# Mutating a minibinder against a DUF5615 protein

The target is a DUF5615 domain-containing protein from Methanomicrobia: MRIVIDENVSYGVVERLRMKGHDVIPISELPARGISDEDVYALTVREQAVLVTRDYHFTNPIRFPAEKTAGIIYIRHGNLKSEEEIMLMENFLHEYDPEVFLGKLVTLYRDSVKIR

The starting design is a 93-residue minibinder: NPNKYSIVPADDDSDPLNRIMRLMAKVYKTLKKIKDNQKNGKKVSSSDYKKYMKYLKKLIKAIAKALKNGELDGVEIMEVLDMLKTVIKLYLQ

Predicted starting complex, target first:
Amino acid sequence: MRIVIDENVSYGVVERLRMKGHDVIPISELPARGISDEDVYALTVREQAVLVTRDYHFTNPIRFPAEKTAGIIYIRHGNLKSEEEIMLMENFLHEYDPEVFLGKLVTLYRDSVKIR
Amino acid sequence: NPNKYSIVPADDDSDPLNRIMRLMAKVYKTLKKIKDNQKNGKKVSSSDYKKYMKYLKKLIKAIAKALKNGELDGVEIMEVLDMLKTVIKLYLQ
């Protein structure tokens, strides 16, 4: 699965998802700096990827329609440790086939998942 | 419980945030039609203005109800405010 990882997500998520065989595109490894939310979204759409982010602005369906992507995964956690973030992402991708969240907004809470 | 989840269909109005998001999209769409017509020197029809006002009234009512009933948490309120900011930016163009 192709996955764009926003700068605000732990790099350990990038490493773990690559180990699982995903095609991971971390924003932090791109040559440009000062990449806007619009640029991140445009890349996600161009690559037909899943976006993983901790930035709640990507929940705005007017600016960032999830239906043009393979899905938007918003990690909603205030004080999540890196190890907890990694486990949350691995567990979600293990439990849910891509078809369930294709083109949808996923909000990952500590104890629950919402798919819109 | 890490296995607890819900799936909210796009047309499910029983979820307060989903109803607000859907109404917000309708307000934006109707306002954008009005703004595009004004920018292009076209007439803004009474029908288009009435649709915009109808959805705006429904949106305000849905937000007020959700806030009164404590149905939005702090993060969800920020999400609603970000969507409102998007609509307001369009209005001010």

At the start, the binder's N-terminal loop runs along the target strand from Val113 to Arg116. Binder helix 1 meets target Arg116, Pro61 and Ile62, while helix 3 covers the target surface from Tyr56 to Arg63 and reaches Arg76. All structures and outcomes here are computed predictions, with no binding measured. Each trial mutates the best design so far, called the reference, and mutations carry forward only when they improve on it.

## The N-terminal loop and nearby helix contacts

Trial 1, Y5W/D82A, ranks worse than the starting design. Binder Tyr5 rests on target Tyr96 and Val113, and Trp extends this to Asn91, Phe92, Asp111 and Ser112. In helix 3, Ala82 gives up the Asp's hydrogen bond to target Asn60 and salt bridge to Arg63. That loss plausibly outweighs the added packing, though neither mutation is tested alone.

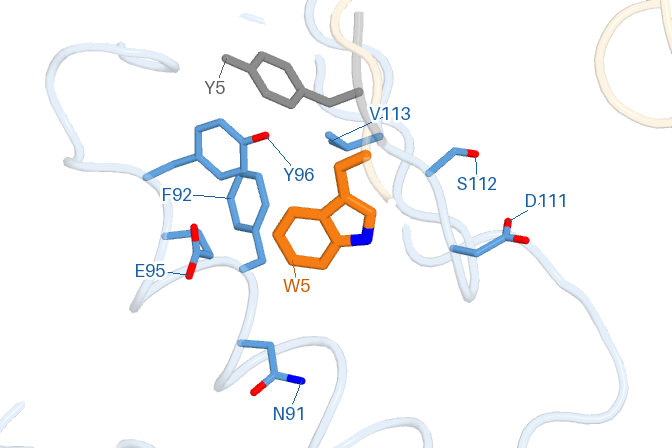
Y5W near target Phe92, Tyr96 and Val113, with the old side chain gray, the new one orange and target residues blue. In every panel, a dashed line is a polar contact in that particular model; the discussion ignores those that don't recur across predictions.

In trial 2, S6I/N18D comes out far behind in the prediction. Ile6 keeps the backbone hydrogen bond to target Val113, and Asp18 in helix 1 turns a glancing contact with target Arg116 into a salt bridge. However, binder Asp15 switches from that arginine to target Lys114, binder Leu17 loses its packing on it, and binder Met21 leaves target Pro61. The new charge may disrupt the arrangement around the arginine, but Ile6 could share the blame.

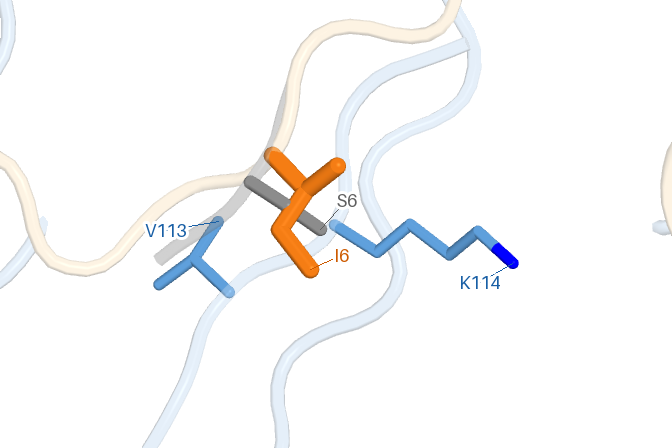
S6I beside target Val113 and Lys114.

Trial 3, S6Y/I7A, ranks about level. Tyr6 loses the backbone hydrogen bond to target Val113 and only grazes the strand, while Ala7 rests on target Ile115 as Ile did. This stretch of loop seems tolerant, and the starting design remains the reference.

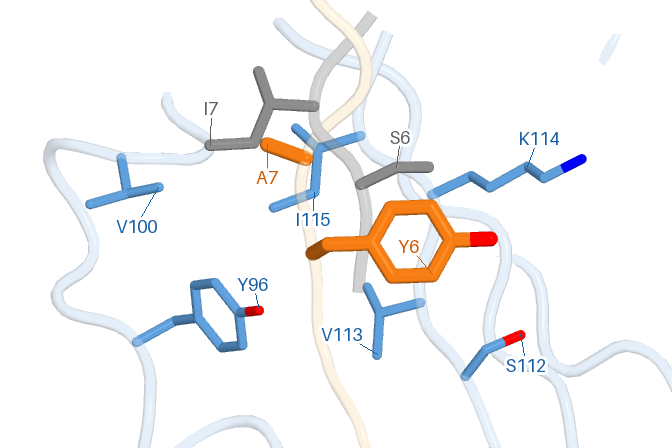
S6Y/I7A near target Tyr96, Val113 and Ile115.

## The middle of helix 3

With E79Q, trial 4 is predicted to bind better. Binder Glu79 simply lies against target Thr59, whereas Gln also hydrogen-bonds to it and packs against target Tyr56. Binder Val75 gains contact with target Tyr74. A neutral amide, able to donate as well as accept hydrogen bonds, probably suits this uncharged patch better than a carboxylate. E79Q joins the reference.

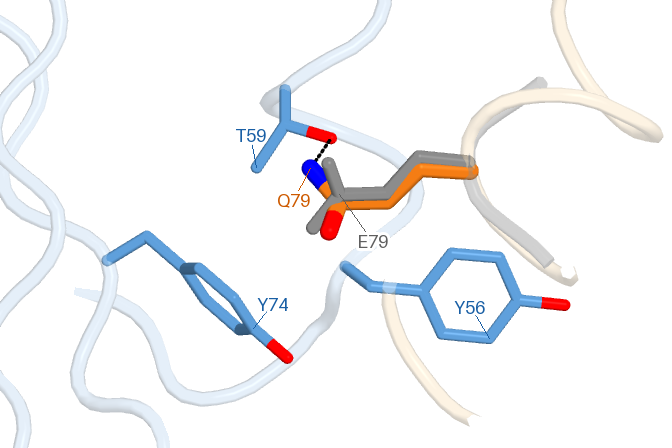
E79Q with target Tyr56, Thr59 and Tyr74.

Trial 5, M83H, ranks far worse. Binder Met83 packs against target Asn60 and Pro61, but the His variant cannot be placed reliably, so its contacts are unknown. A flexible, nonpolar chain may fit this target loop in a way that a rigid, polar ring cannot.

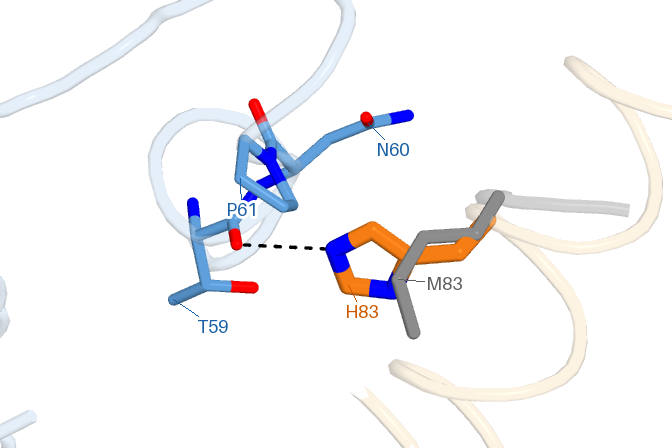
M83H near target Thr59, Asn60 and Pro61.

## The N-terminus and the start of helix 3

P2G/Y5H leaves the ranking essentially unchanged in trial 6. Binder position 2 has no lasting target contact as Pro or Gly. Tyr5, which in this reference lies on target Ser112 and Val113, gives way to a His that packs against and hydrogen-bonds to target Glu95, apparently an even trade.

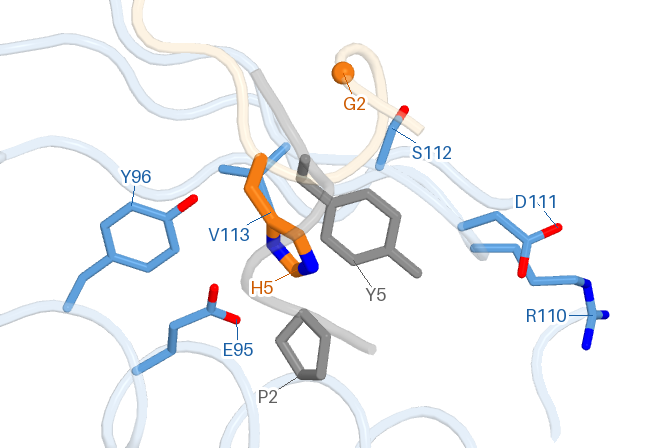
P2G/Y5H with target Glu95, Ser112 and Val113.

Trial 7, V75E, also comes out even. Glu75 keeps the Val's packing on target Tyr74 and Arg76, adding a hydrogen bond to the former and a salt bridge to the latter. Binder Gln79 loses its packing on target Tyr56, which may offset these gains.

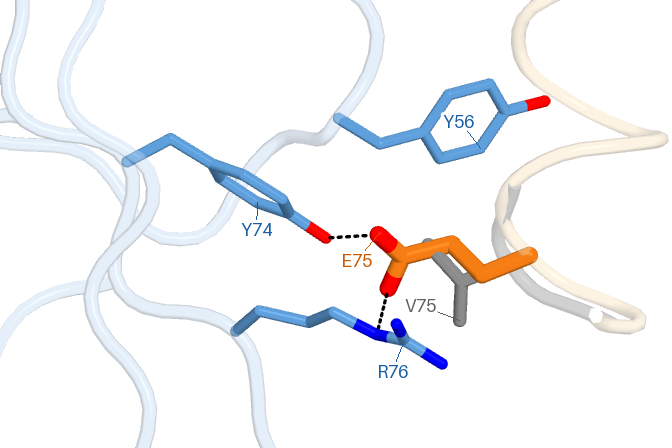
V75E beside target Tyr56, Tyr74 and Arg76.

In trial 8, M78K is predicted to bind about as well as the reference. Lys lies against target Tyr56 as Met does, presumably through its hydrocarbon stem, while binder Val75 slips off target Tyr74.

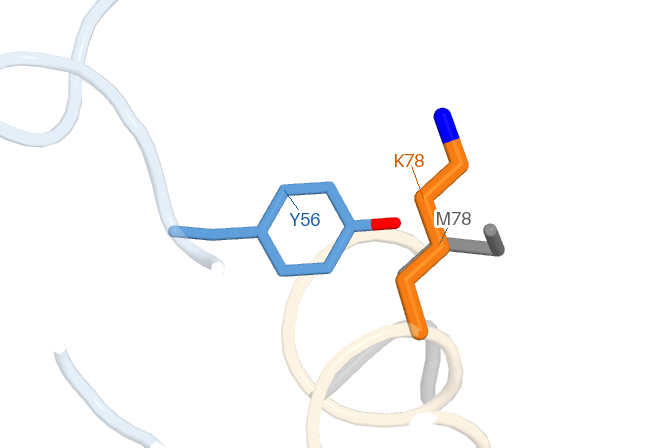
M78K beside target Tyr56.

Trial 9 tries M78W, again with no real change in rank. The large indole also rests on target Tyr56, suggesting that several kinds of side chain supply enough surface here. The reference keeps Met78.

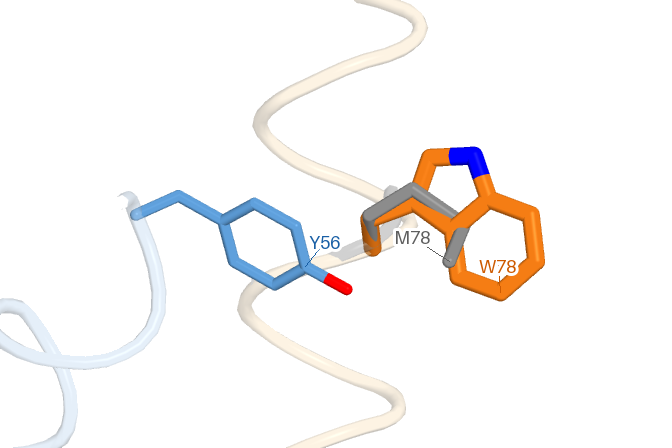
M78W beside target Tyr56.

## Along the target strand and around target Pro61

N3Y, in trial 10, ranks alongside the reference. Binder Asn3 only brushes target Glu95, while Tyr hydrogen-bonds to target Glu84 and packs against it and Met87. Binder Val8 gains a backbone hydrogen bond to target Val113, and binder Met21 reaches target Arg116. The contacts do not explain why no benefit follows.

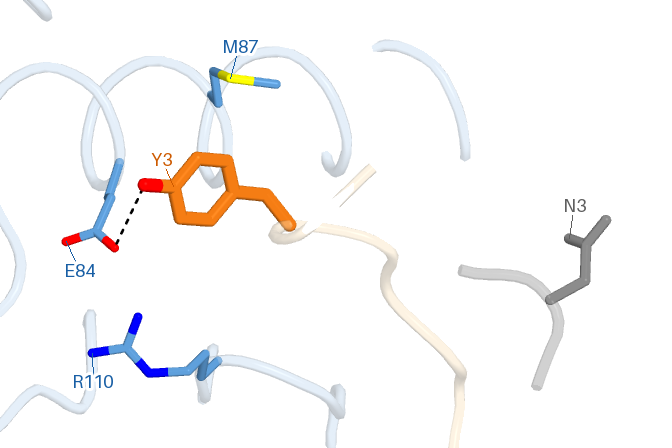
N3Y near target Glu84 and Met87, with the old binder laid onto the new pose.

Trial 11, Y5H/L17M, makes little difference to the prediction. His5 holds on to target Val113 but not Ser112, and Met17 in helix 1 settles against target Arg116, which Leu only skims in this reference. The effects may be small or may cancel.

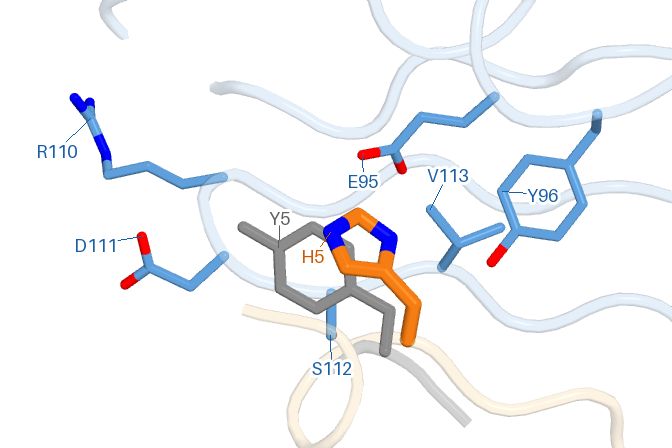
Y5H near target Tyr96, Ser112 and Val113.

The ranking holds steady with I7F in trial 12. Phe keeps the Ile's contact with target Ile115 and adds Tyr96, while binder Met21 gains packing on target Arg116. As with Ala earlier, side-chain size seems to matter little at position 7.

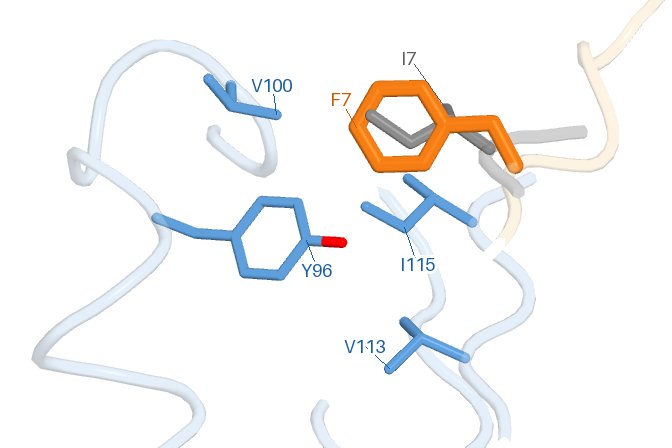
I7F with target Tyr96, Val100 and Ile115.

Trial 13, M21Q/Q79H, is predicted to bind far worse. Gln21 in helix 1 still lies on target Pro61. His79 hydrogen-bonds to the backbone of target Thr59 and trades packing on Tyr56 for Pro61. Binder Ser6, Asn18 and Asp73 gain hydrogen bonds to target Val113, Arg116 and Tyr109 respectively, while binder Val8 leaves target Lys114. A polar amide against proline, or a poorly fitting ring at 79, could be responsible, but the trial cannot separate them.

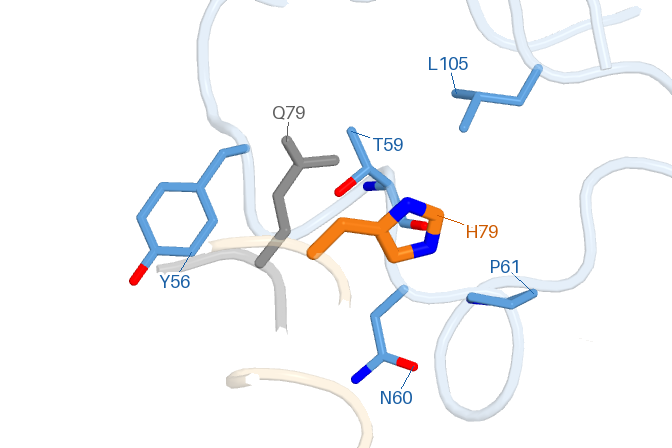
Q79H with target Tyr56, Thr59 and Pro61.

In trial 14, N3D/D15E comes out level. Asp3 loses the Asn's faint touch on target Glu95. Binder Asp15, in the loop before helix 1, bridges target Lys114 and Arg116, whereas the longer Glu pairs only with Lys114. Keeping an acid near this basic patch may be enough.

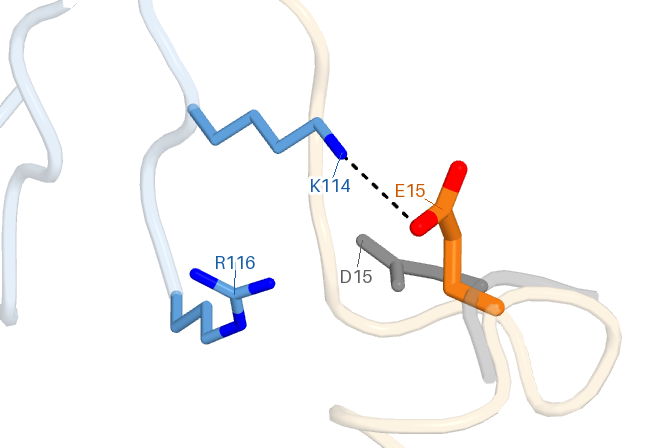
D15E beside target Lys114 and Arg116.

Trial 15, S6G, neither gains nor loses appreciable ground. Ser6 in this reference only grazes target Val113 and Lys114, and Gly sits just as loosely near target Asp111 to Val113. Binder Tyr5 and Val8 lose their packing on target Val113 and Lys114 respectively, suggesting that those contacts contribute little.

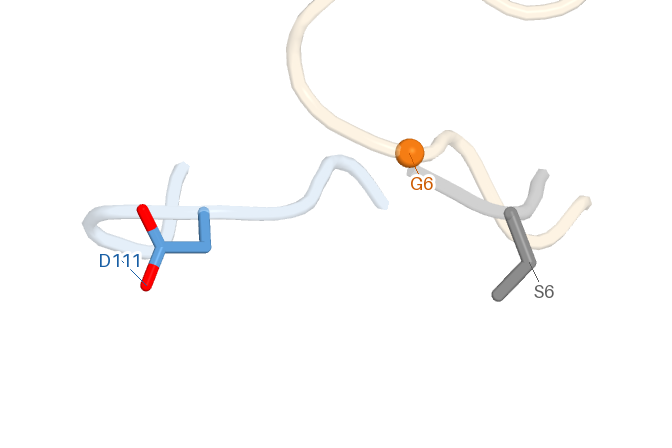
S6G near target Asp111, with the old binder laid onto the new pose.

## Helix 1 and the loop before it

Y5F/A25K comes out ahead in the prediction in trial 16. Phe5 retains packing on target Ser112 and Val113 and adds Tyr96. In helix 1, Ala25 has no stable target contact, but the longer Lys reaches target Pro61, probably laying its methylenes against the ring. Either mutation could account for the gain, and both join E79Q in the reference.

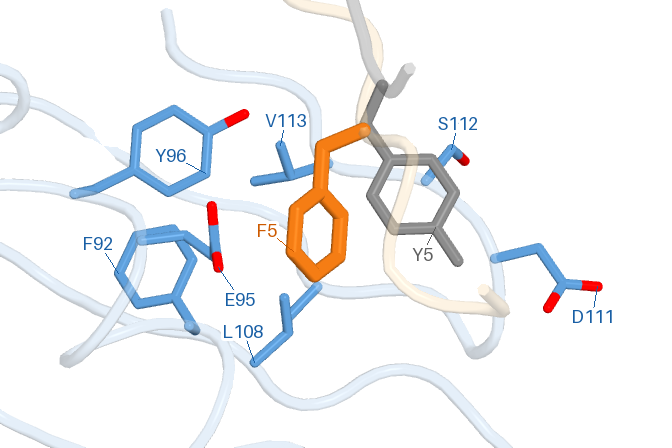
Y5F among target Tyr96, Ser112 and Val113.

Trial 17, F5N/N18T, ranks better than that new reference. Asn5 gives up all of the Phe's packing, while Thr18 hydrogen-bonds to target Arg116, which Asn18 scarcely reached. Binder Met21 gains packing on target Leu105 and binder Glu76 a hydrogen bond to target Tyr109, although binder Asp82 loses packing on target His57. Better seating of the helices may matter more than an aromatic at position 5, though neither mutation is isolated. Both carry forward.

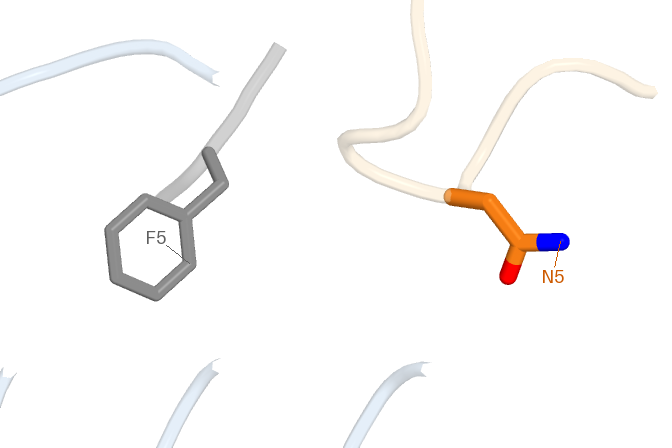
F5N, with the old binder laid onto the new pose and no target residue close enough to draw.

With A10F, trial 18 ranks much the same. Binder Ala10 lightly touches target Lys114 to Arg116, but the bulkier Phe finds no steady partner and presumably faces solvent. Binder Ile7 loses its packing on target Tyr96 without evident cost.

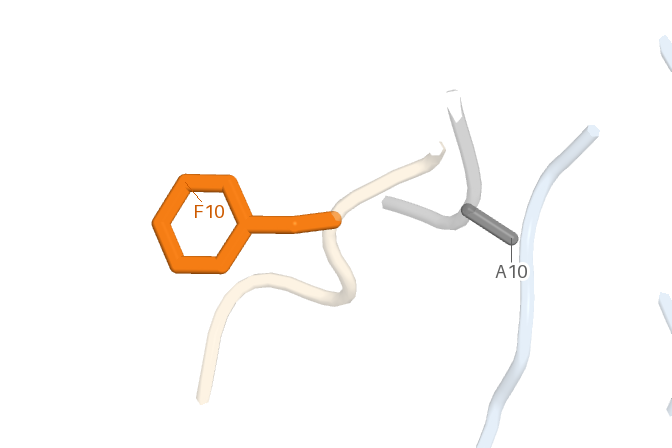
A10F, with the old binder laid onto the new pose and no target residue near enough to show.

Trial 19, V8T/Y28H, is predicted to bind about as well as the reference. Val8 only skims the target strand, whereas Thr packs against and hydrogen-bonds to target Lys114. His28 in helix 1 rests on target Ile62 as Tyr does, so a smaller ring seems adequate. Neither mutation is kept.

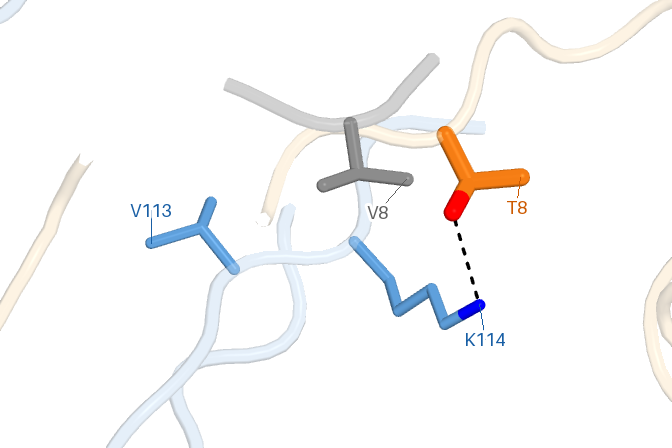
V8T beside target Val113 and Lys114.

## The whole interface

The best design comes from trial 17 and carries Y5N/N18T/A25K/E79Q relative to the start. It ranks far better than the starting design, and its interface is predicted with confidence.

Its sequence is: NPNKNSIVPADDDSDPLTRIMRLMKKVYKTLKKIKDNQKNGKKVSSSDYKKYMKYLKKLIKAIAKALKNGELDGVEIMQVLDMLKTVIKLYLQ

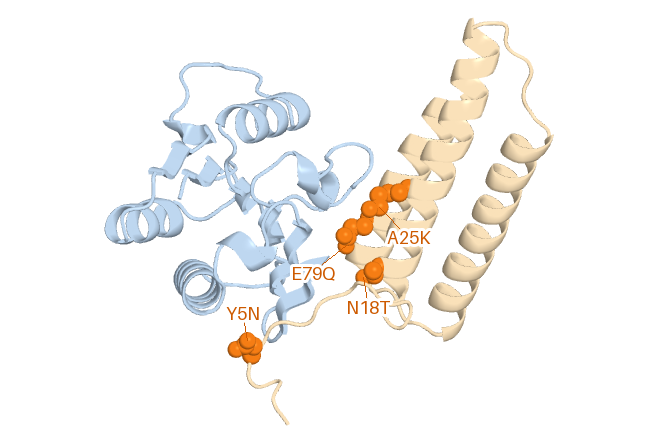
The final complex, with the target pale blue, the binder pale orange and side chains that differ from the start as orange spheres.

The predictions favor a helix 3 that mixes polar bonds with nonpolar packing. The clearest preference is neutral Gln79 against target Tyr56 and Thr59. Binder Asp82 pairs with target Asn60 and Arg63, flexible Met83 covers target Asn60 and Pro61, and Thr86 meets target Asn60 and Ile62. Binder Asp73 and Val75 engage target Arg76, binder Glu76 bonds to target Tyr109, and position 78 accepts varied long or bulky side chains on target Tyr56.

In and before helix 1, the favored design surrounds target Arg116 with an acid at 15, a nonpolar chain at 17 and a neutral hydroxyl at 18. Binder Met21, Lys25 and a ring at 28 cover target Leu105, Pro61 and Ile62 respectively. A nonpolar residue at 7 rests on target Ile115, but extra contacts from the N-terminal loop seldom improve the ranking.

The predictions argue against His83 and against the pairs Y5W/D82A, S6I/N18D and M21Q/Q79H. Each of those pairs creates new contacts yet ranks worse, so an added contact needs weighing against what it displaces on the helices.